Improving a minibinder against ADP-ribosyl-(dinitrogen reductase) hydrolase

The target is ADP-ribosyl-(dinitrogen reductase) hydrolase from Xanthomonadales, possibly a single domain of it.

Target sequence: MIIPEPILAKIGTASHGNVSRREVEECFFNNAGRYATDTRPEHRSHGGSPTYWFVAETNHRRLLKIMFVRDGQDIHLKSAYPAAVHVAELFNRKTK

Starting binder sequence: GYIVIVRIPVPESKASKLLSKLKEVFATLPKENPGISLSFKYEDGQITTTITVKNPDVNKEVVEDIPEVIRDIGEEVLNQ

A model of the two together, with the target as the first chain:
């Protein structure tokens, strides 16, 4: 998994809930391999690759929304921030 | 600040149920996100949600999640 330096800086701000690289790694590890697709046009990558997202807990029970893209076998983080209850419910419905 | 508007076509027979559900789901969002407020109303065969963002420092991605949730709830209620 790749976290570009601008993304790491963004998620570490107060507006994104002060999320660390370690917390993102924990969420990927704790996720059961279920991802939703973000179909919003403004979130489409330049190459047409979809953005994926999921909701998972850190090892300290912090619930985060994680957004990423694939580039070959690499995963590139796009964002991470605390998941609201309505967002976690949306994830569960989309990935049943 | 800025405003986001989401409109969902709704038959009058389902408008009250959808309004109540939306108010319930988003009840805590303004407390958890100071500077974001929501209003819901039924008019002209639609439920209009107005999302008002007064604080430019809020996470825009939180704001962008709201329309997706509204549409998902709308689909659930309208397919009952």
């Amino acid at each position: 998994m790749i976290i570009p330096e601008p993304i790491l800086a963004k998620i570490g701000t107060a507006s994104h809930g002060n999320v660390s690289r370690r917390e993102v790694e924990e969420c990927f590890f704790n996720n059961a391999g279920r991802y939703a697709t973000d179909t919003r046009p403004e979130h489409r990558s330049h190459g047409g690759s979809p953005t994926y997202w999921f909701v998972a807990e850190t090892n300290h029970r912090r619930l985060l929304k994680i957004m990423f893209v694939r580039d070959g076998q690499d995963i590139h983080l796009k964002s991470a921030y605390p998941a609201a209850v309505h967002v976690a419910e949306l994830f569960n419905r989309k990935t049943k | 600040g800025y405003i986001v508007i989401v409109r969902i076509p709704v038959p009058e027979s389902k408008a009250s149920k959808l309004l109540s559900k939306l108010k319930e789901v988003f009840a805590t969002l303004p407390k958890e996100n100071p500077g974001i407020s929501l209003s819901f109303k039924y008019e002209d065969g639609q439920i209009t949600t107005t999302i008002t963002v007064k604080n430019p420092d809020v996470n825009k991605e939180v704001v962008e999640d709201i329309p997706e949730v509204i549409r998902d709830i709308g689909e659930e209620v309208l397919n009952q």

All structures and binding effects described here are computer predictions, not laboratory measurements.

Round 1. The binder changes from F to Q at position 26 and V to H at position 69. F26 rests against target H86, and V69 against H86 and L90. Carrying both substitutions, the binder is predicted to attach far less firmly, so the starting design remains the current lead. The variant cannot be placed reliably. Making both nonpolar contacts polar is a plausible cause, though their effects cannot be separated.

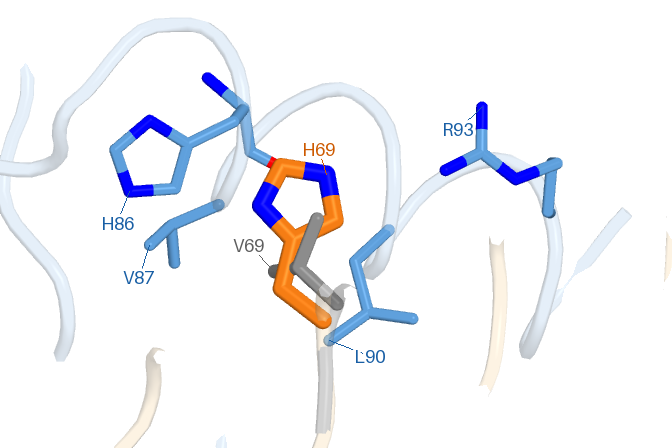
V to H at binder position 69, overlaid on the earlier pose, with the old side chain gray, the new one orange and target H86, V87, L90 and R93 blue. Throughout, dashed lines are the polar contacts of just the one model drawn; the text goes by what most predictions agree on, which may be fewer bonds.

Round 2. T becomes S at position 28, in the first helix, and Q becomes Y at position 46, in the third strand. Neither original residue touches the target consistently. What the pair does is boost predicted binding, and the variant becomes the current lead. The new residues make no consistent contact either, so the interface does not explain the gain.

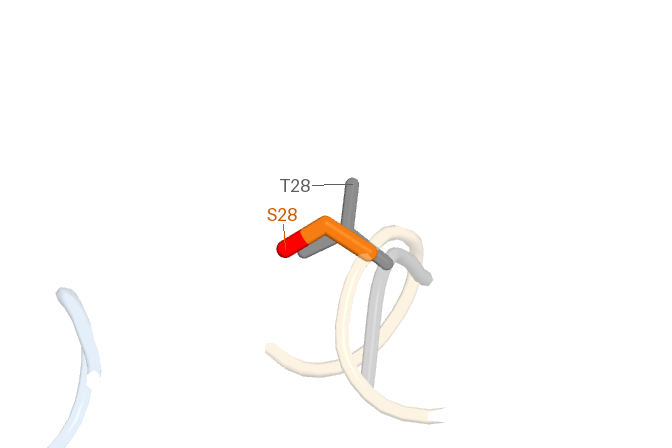
T to S at binder position 28, with no target residue near enough to draw.

Round 3. D becomes S at position 57, a loop site that only grazes target S15. This substitution is expected to leave the complex about as strong as before, and it is not kept. S57 grazes the same residue, suggesting that the negative charge matters little here.

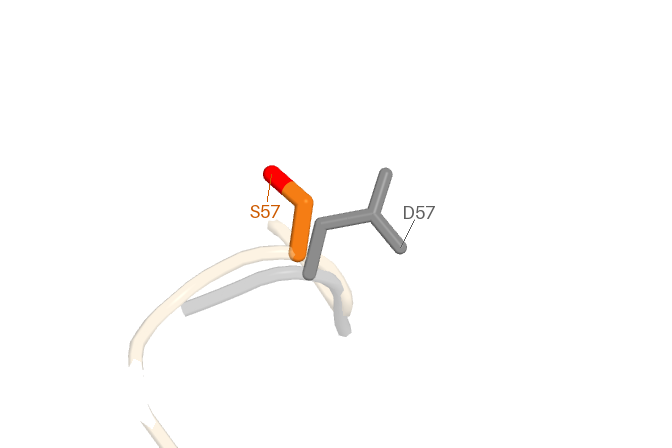
D to S at binder position 57, with no target residue near enough to draw.

Round 4. E becomes W at position 64, in the second helix. E64 hydrogen-bonds to target H43 and, through a backbone interaction, to R40. Seemingly, the variant's predicted affinity is lower than that of the current lead, which stays. W64 keeps the R40 bond but loses the one to H43. Binder E61 picks up H43 while giving up its salt bridge to target K10, and binder F26 and L29 leave target H86. The bulky ring probably disturbs the wider fit.

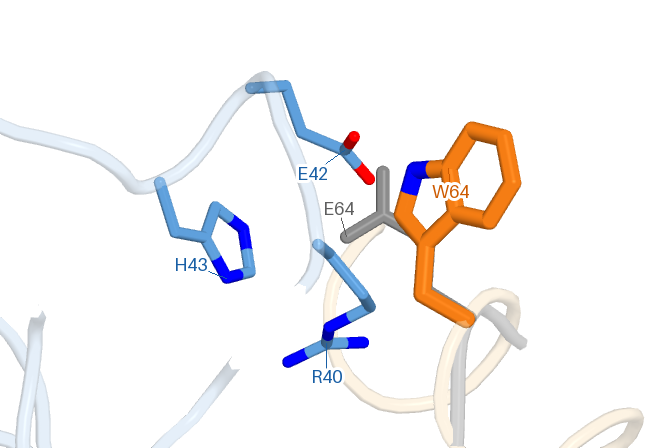
E to W at binder position 64, beside target R40, E42 and H43.

Round 5. E becomes D at position 61, and D becomes E at position 72. E61 forms a salt bridge with target K10, hydrogen-bonds to S79 and lies against Y81. D72 touches L90 and pairs with R93. Taken as a whole, the variant is predicted to bind far less tightly and is dropped. D61 keeps S79 and Y81 and adds M67, but loses K10. E72 trades R93 for K94. Both charges are preserved, so side-chain length likely matters at one or both sites.

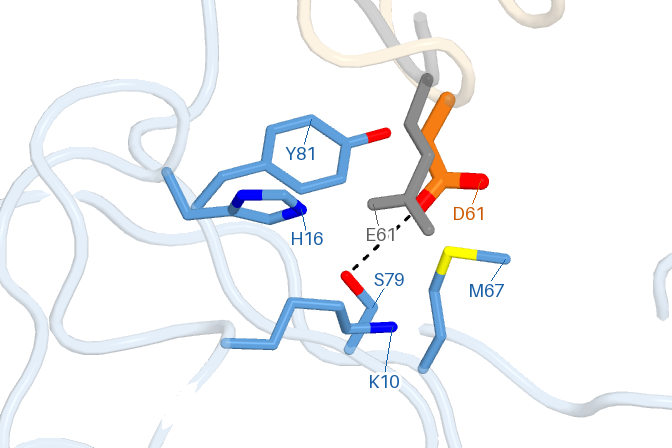
E to D at binder position 61, among target K10, H16, M67, S79 and Y81.

Round 6. L becomes I at position 29, and E becomes T at position 61. L29 leans on target H86, while E61 engages K10, S79 and Y81. Think of this pair as a large downgrade to predicted binding, which is not carried forward. I29 still meets H86. T61 contacts H16, Y81 and the backbone of S15, but loses K10 and S79, and binder N59 lets go of target H16. The missing salt bridge is again a suspect, though not an isolated one.

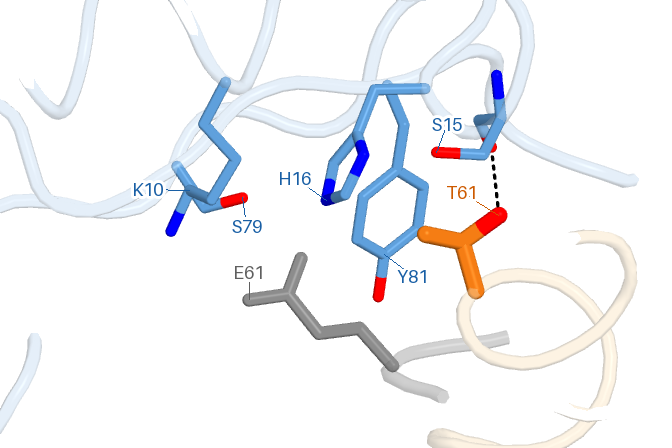
E to T at binder position 61, among target K10, S15, H16, S79 and Y81.

Round 7. N becomes H at position 59, and E becomes P at position 68. Loop residue N59 hydrogen-bonds to target H16, and E68 lies along R40. With these substitutions, the binder is expected to attach far less firmly, so the current lead stands. H59 finds no lasting partner, and P68 only brushes R40 and L90. The lost hydrogen bond could be responsible, as could proline's tendency to distort a helix.

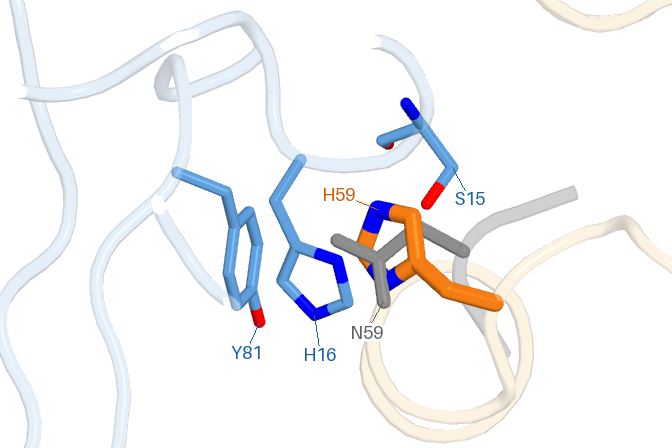
N to H at binder position 59, near target S15, H16 and Y81.

Round 8. S returns to T at position 28, and E becomes D at position 68. S28 has no regular target partner, while E68 touches R40. Basically, the pair sharply reduces predicted binding and is discarded. T28 also lacks a partner, and D68 loses R40 and scarcely reaches L90. Binder L29 and V69 lose target H86 and L90, respectively. Aspartate may be too short here, but undoing part of round 2 could also contribute.

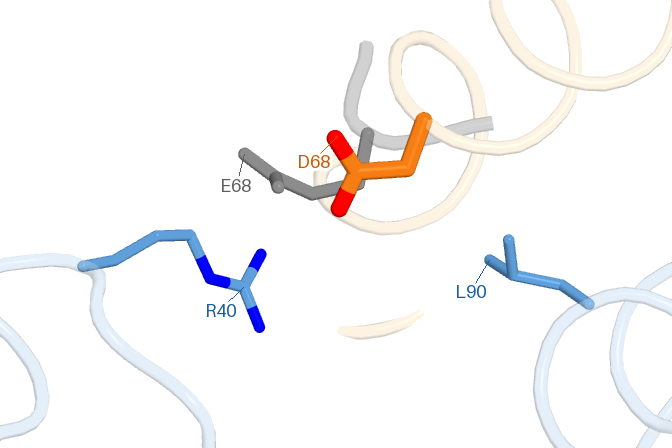
E to D at binder position 68, near target R40 and L90.

Round 9. V becomes A at position 62, and D becomes V at position 65. V62 sits against target Y81. D65 forms a salt bridge with target K65, hydrogen-bonds to Y81 and touches V87. These substitutions are expected to weaken the complex greatly, and neither is kept. No dependable binding arrangement emerges. Alanine offers Y81 less surface, and valine cannot make aspartate's polar bonds, so either could be the cause.

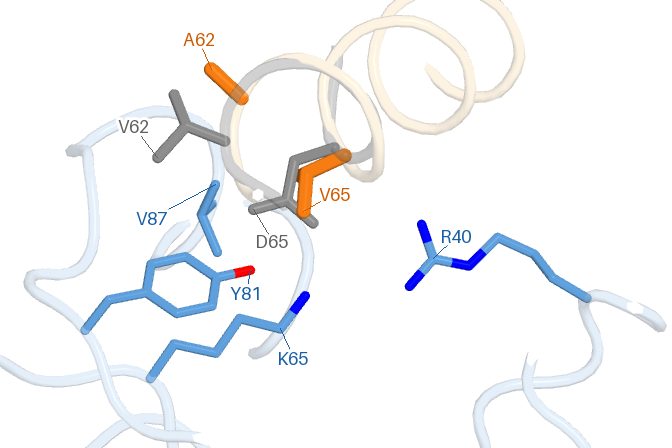
D to V at binder position 65 and V to A at 62, overlaid on the earlier pose with target R40, K65, Y81 and V87.

Round 10. E becomes W at position 68, where the glutamate touches only target R40. The variant's predicted affinity is higher, making it the current lead. W68 spreads across target D38, R40, W53 and L90, and binder D72 gains a salt bridge to K94. The broad indole ring likely covers surface that glutamate leaves open, and it suits aromatic, aliphatic and arginine neighbors alike.

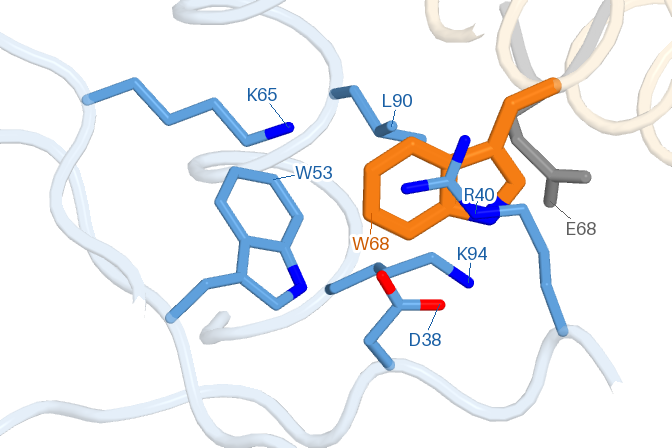
E to W at binder position 68, among target D38, R40, W53, K65, L90 and K94.

Round 11. L becomes N at position 29, and D becomes S at position 57. L29 contacts target H86, and D57 skims S15. Taken together, the substitutions are predicted to give tighter binding, and both join the current lead. N29 only skims H86, and S57 stays marginal. However, binder S28 now meets target V85, W68 reaches K94, and I73 meets R93, suggesting that the binder settles slightly differently. Round 3 points toward N29 as the cause, but it tested S57 in an earlier lead.

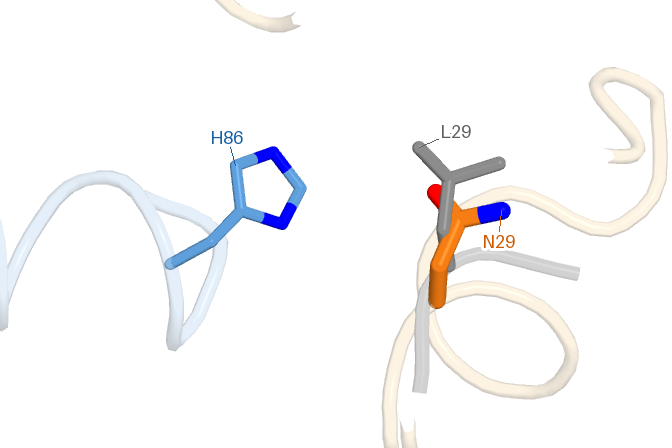
L to N at binder position 29, beside target H86.

Round 12. V becomes W at position 69, where valine nestles against target H86 and L90. This amounts to a large downgrade in predicted binding, and valine stays. W69 keeps both partners and adds V87, but binder S28 and E32 lose their packing against target V85, and D65 loses V87. The ring probably wedges neighboring contacts apart.

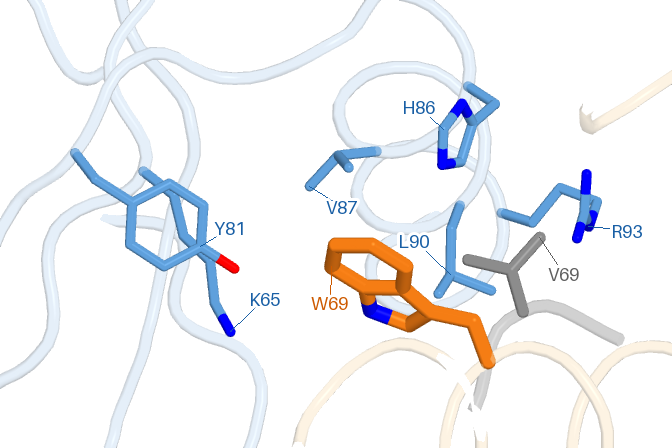
W replacing V at binder position 69, among target K65, Y81, H86, V87, L90 and R93.

Round 13. E becomes V at position 32, and V becomes Q at position 69. E32 lies against target A84 and V85 and hydrogen-bonds to the V85 backbone, while V69 touches H86 and L90. Carrying this pair, the binder is predicted to hold far less firmly, so it is set aside. Its position on the target is uncertain. Valine's side chain cannot hydrogen-bond, and glutamine may be too long and polar for position 69, but neither is tested alone.

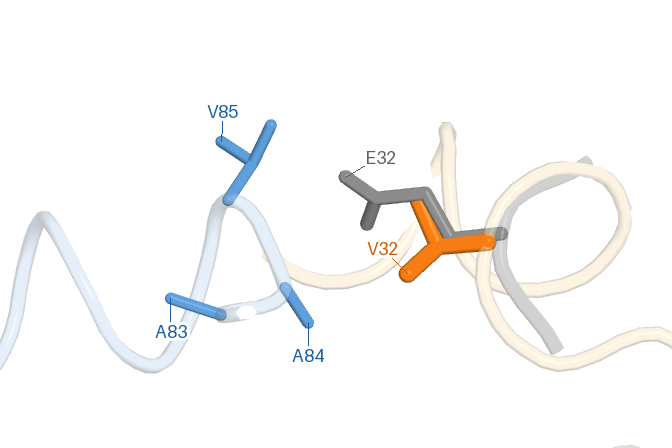
E to V at binder position 32, overlaid on the earlier pose with target A83, A84 and V85.

Round 14. E becomes D at position 32, and S becomes K at position 57. E32 engages target A84 and V85, and S57 grazes S15. What the pair does is leave predicted binding roughly as it was, and the current lead stays. D32 loses the packing against V85 but keeps A84 and the backbone hydrogen bond, which may be the more important interactions. K57 remains peripheral.

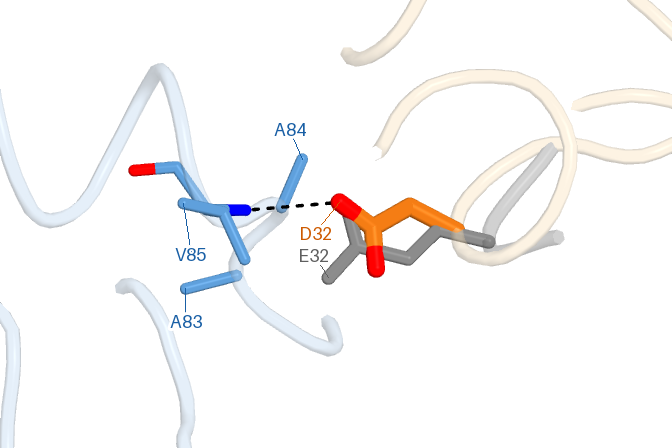
E to D at binder position 32, beside target A83, A84 and V85.

Round 15. I becomes V at position 66, and E becomes R at position 76. I66 just brushes target H86, and E76 just brushes R93. The complex is expected to stay about as strong, and the pair is not adopted. V66 still brushes H86. R76 lies against R93, where added contact may offset the repulsion of like charges. Binder E64 loses its backbone bond to target R40 without an evident net cost.

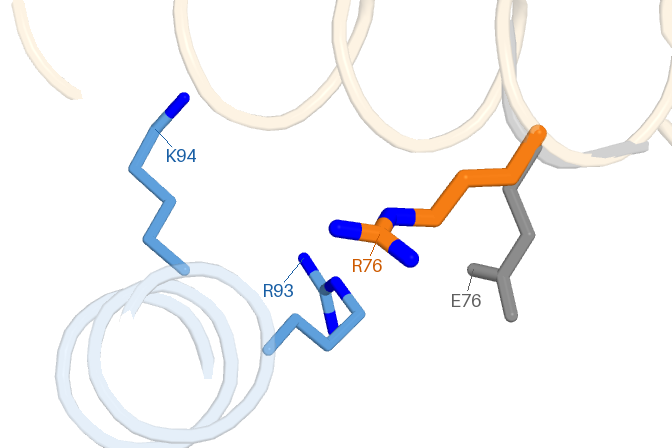
E to R at binder position 76, near target R93 and K94.

Round 16. F becomes K at position 26, and W returns to E at position 68. F26 rests on target H86, and W68 spans D38, R40, W53, L90 and K94. The variant's predicted affinity is far lower, so the current lead holds. The binder shifts, and K26 has no stable partner. E68 forms a salt bridge with R40 and a hydrogen bond to H43, while binder V69 loses target L90 and D72 loses K94. The new polar bonds apparently cannot replace the two aromatic side chains.

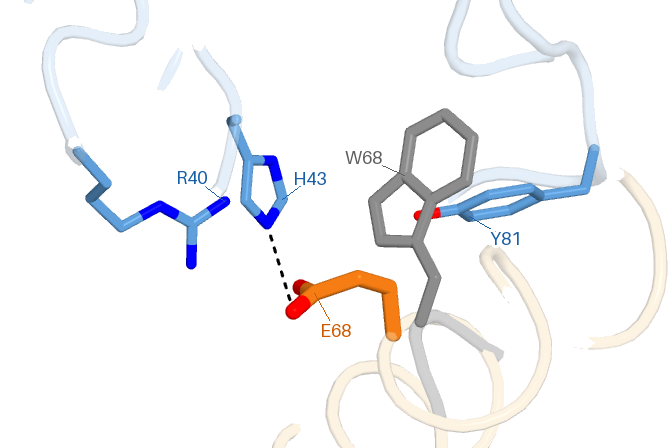
W to E at binder position 68, with the old binder overlaid on the new pose, near target R40, H43 and Y81.

The best design overall comes from round 11. It carries T to S at position 28, L to N at 29, Q to Y at 46, D to S at 57 and E to W at 68. It is predicted to bind far better than the starting design, with a confidently modelled interface.

Final binder sequence: GYIVIVRIPVPESKASKLLSKLKEVFASNPKENPGISLSFKYEDGYITTTITVKNPSVNKEVVEDIPWVIRDIGEEVLNQ

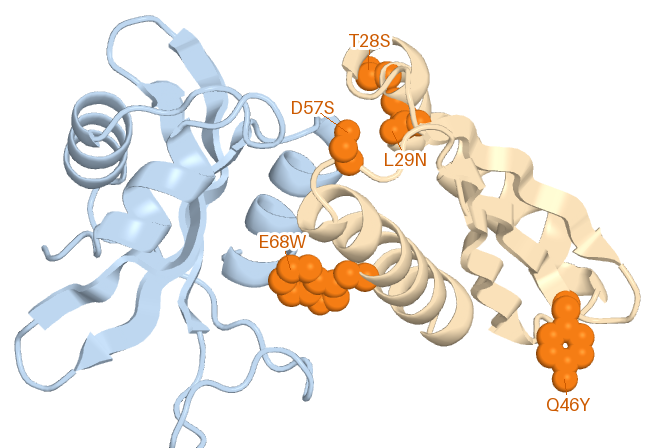
The final complex, with the target pale blue, the binder pale orange and side chains that differ from the start as orange spheres.

Against this target, the predictions favor a binder whose second helix carries most of the interface. Position 68 suits a large aromatic side chain spanning target D38, R40, W53, L90 and K94. Neighboring position 69 suits a compact nonpolar one against H86 and L90. Around these, the favored designs keep binder E61 for target K10, E64 for H43, D65 for K65 and Y81, and D72 for R93 and K94, with V62 resting on Y81.

Outside that helix, the predictions favor keeping binder F26 against target H86, N59 bonded to H16, and E or D at position 32 bonded to the V85 backbone. Position 57 appears tolerant.

The clearest substitutions to avoid are tryptophans at 64 and 69. Evidence from paired substitutions also argues against shortening 61, putting proline or aspartate at 68, removing the acid at 65, or making 26 or 69 polar.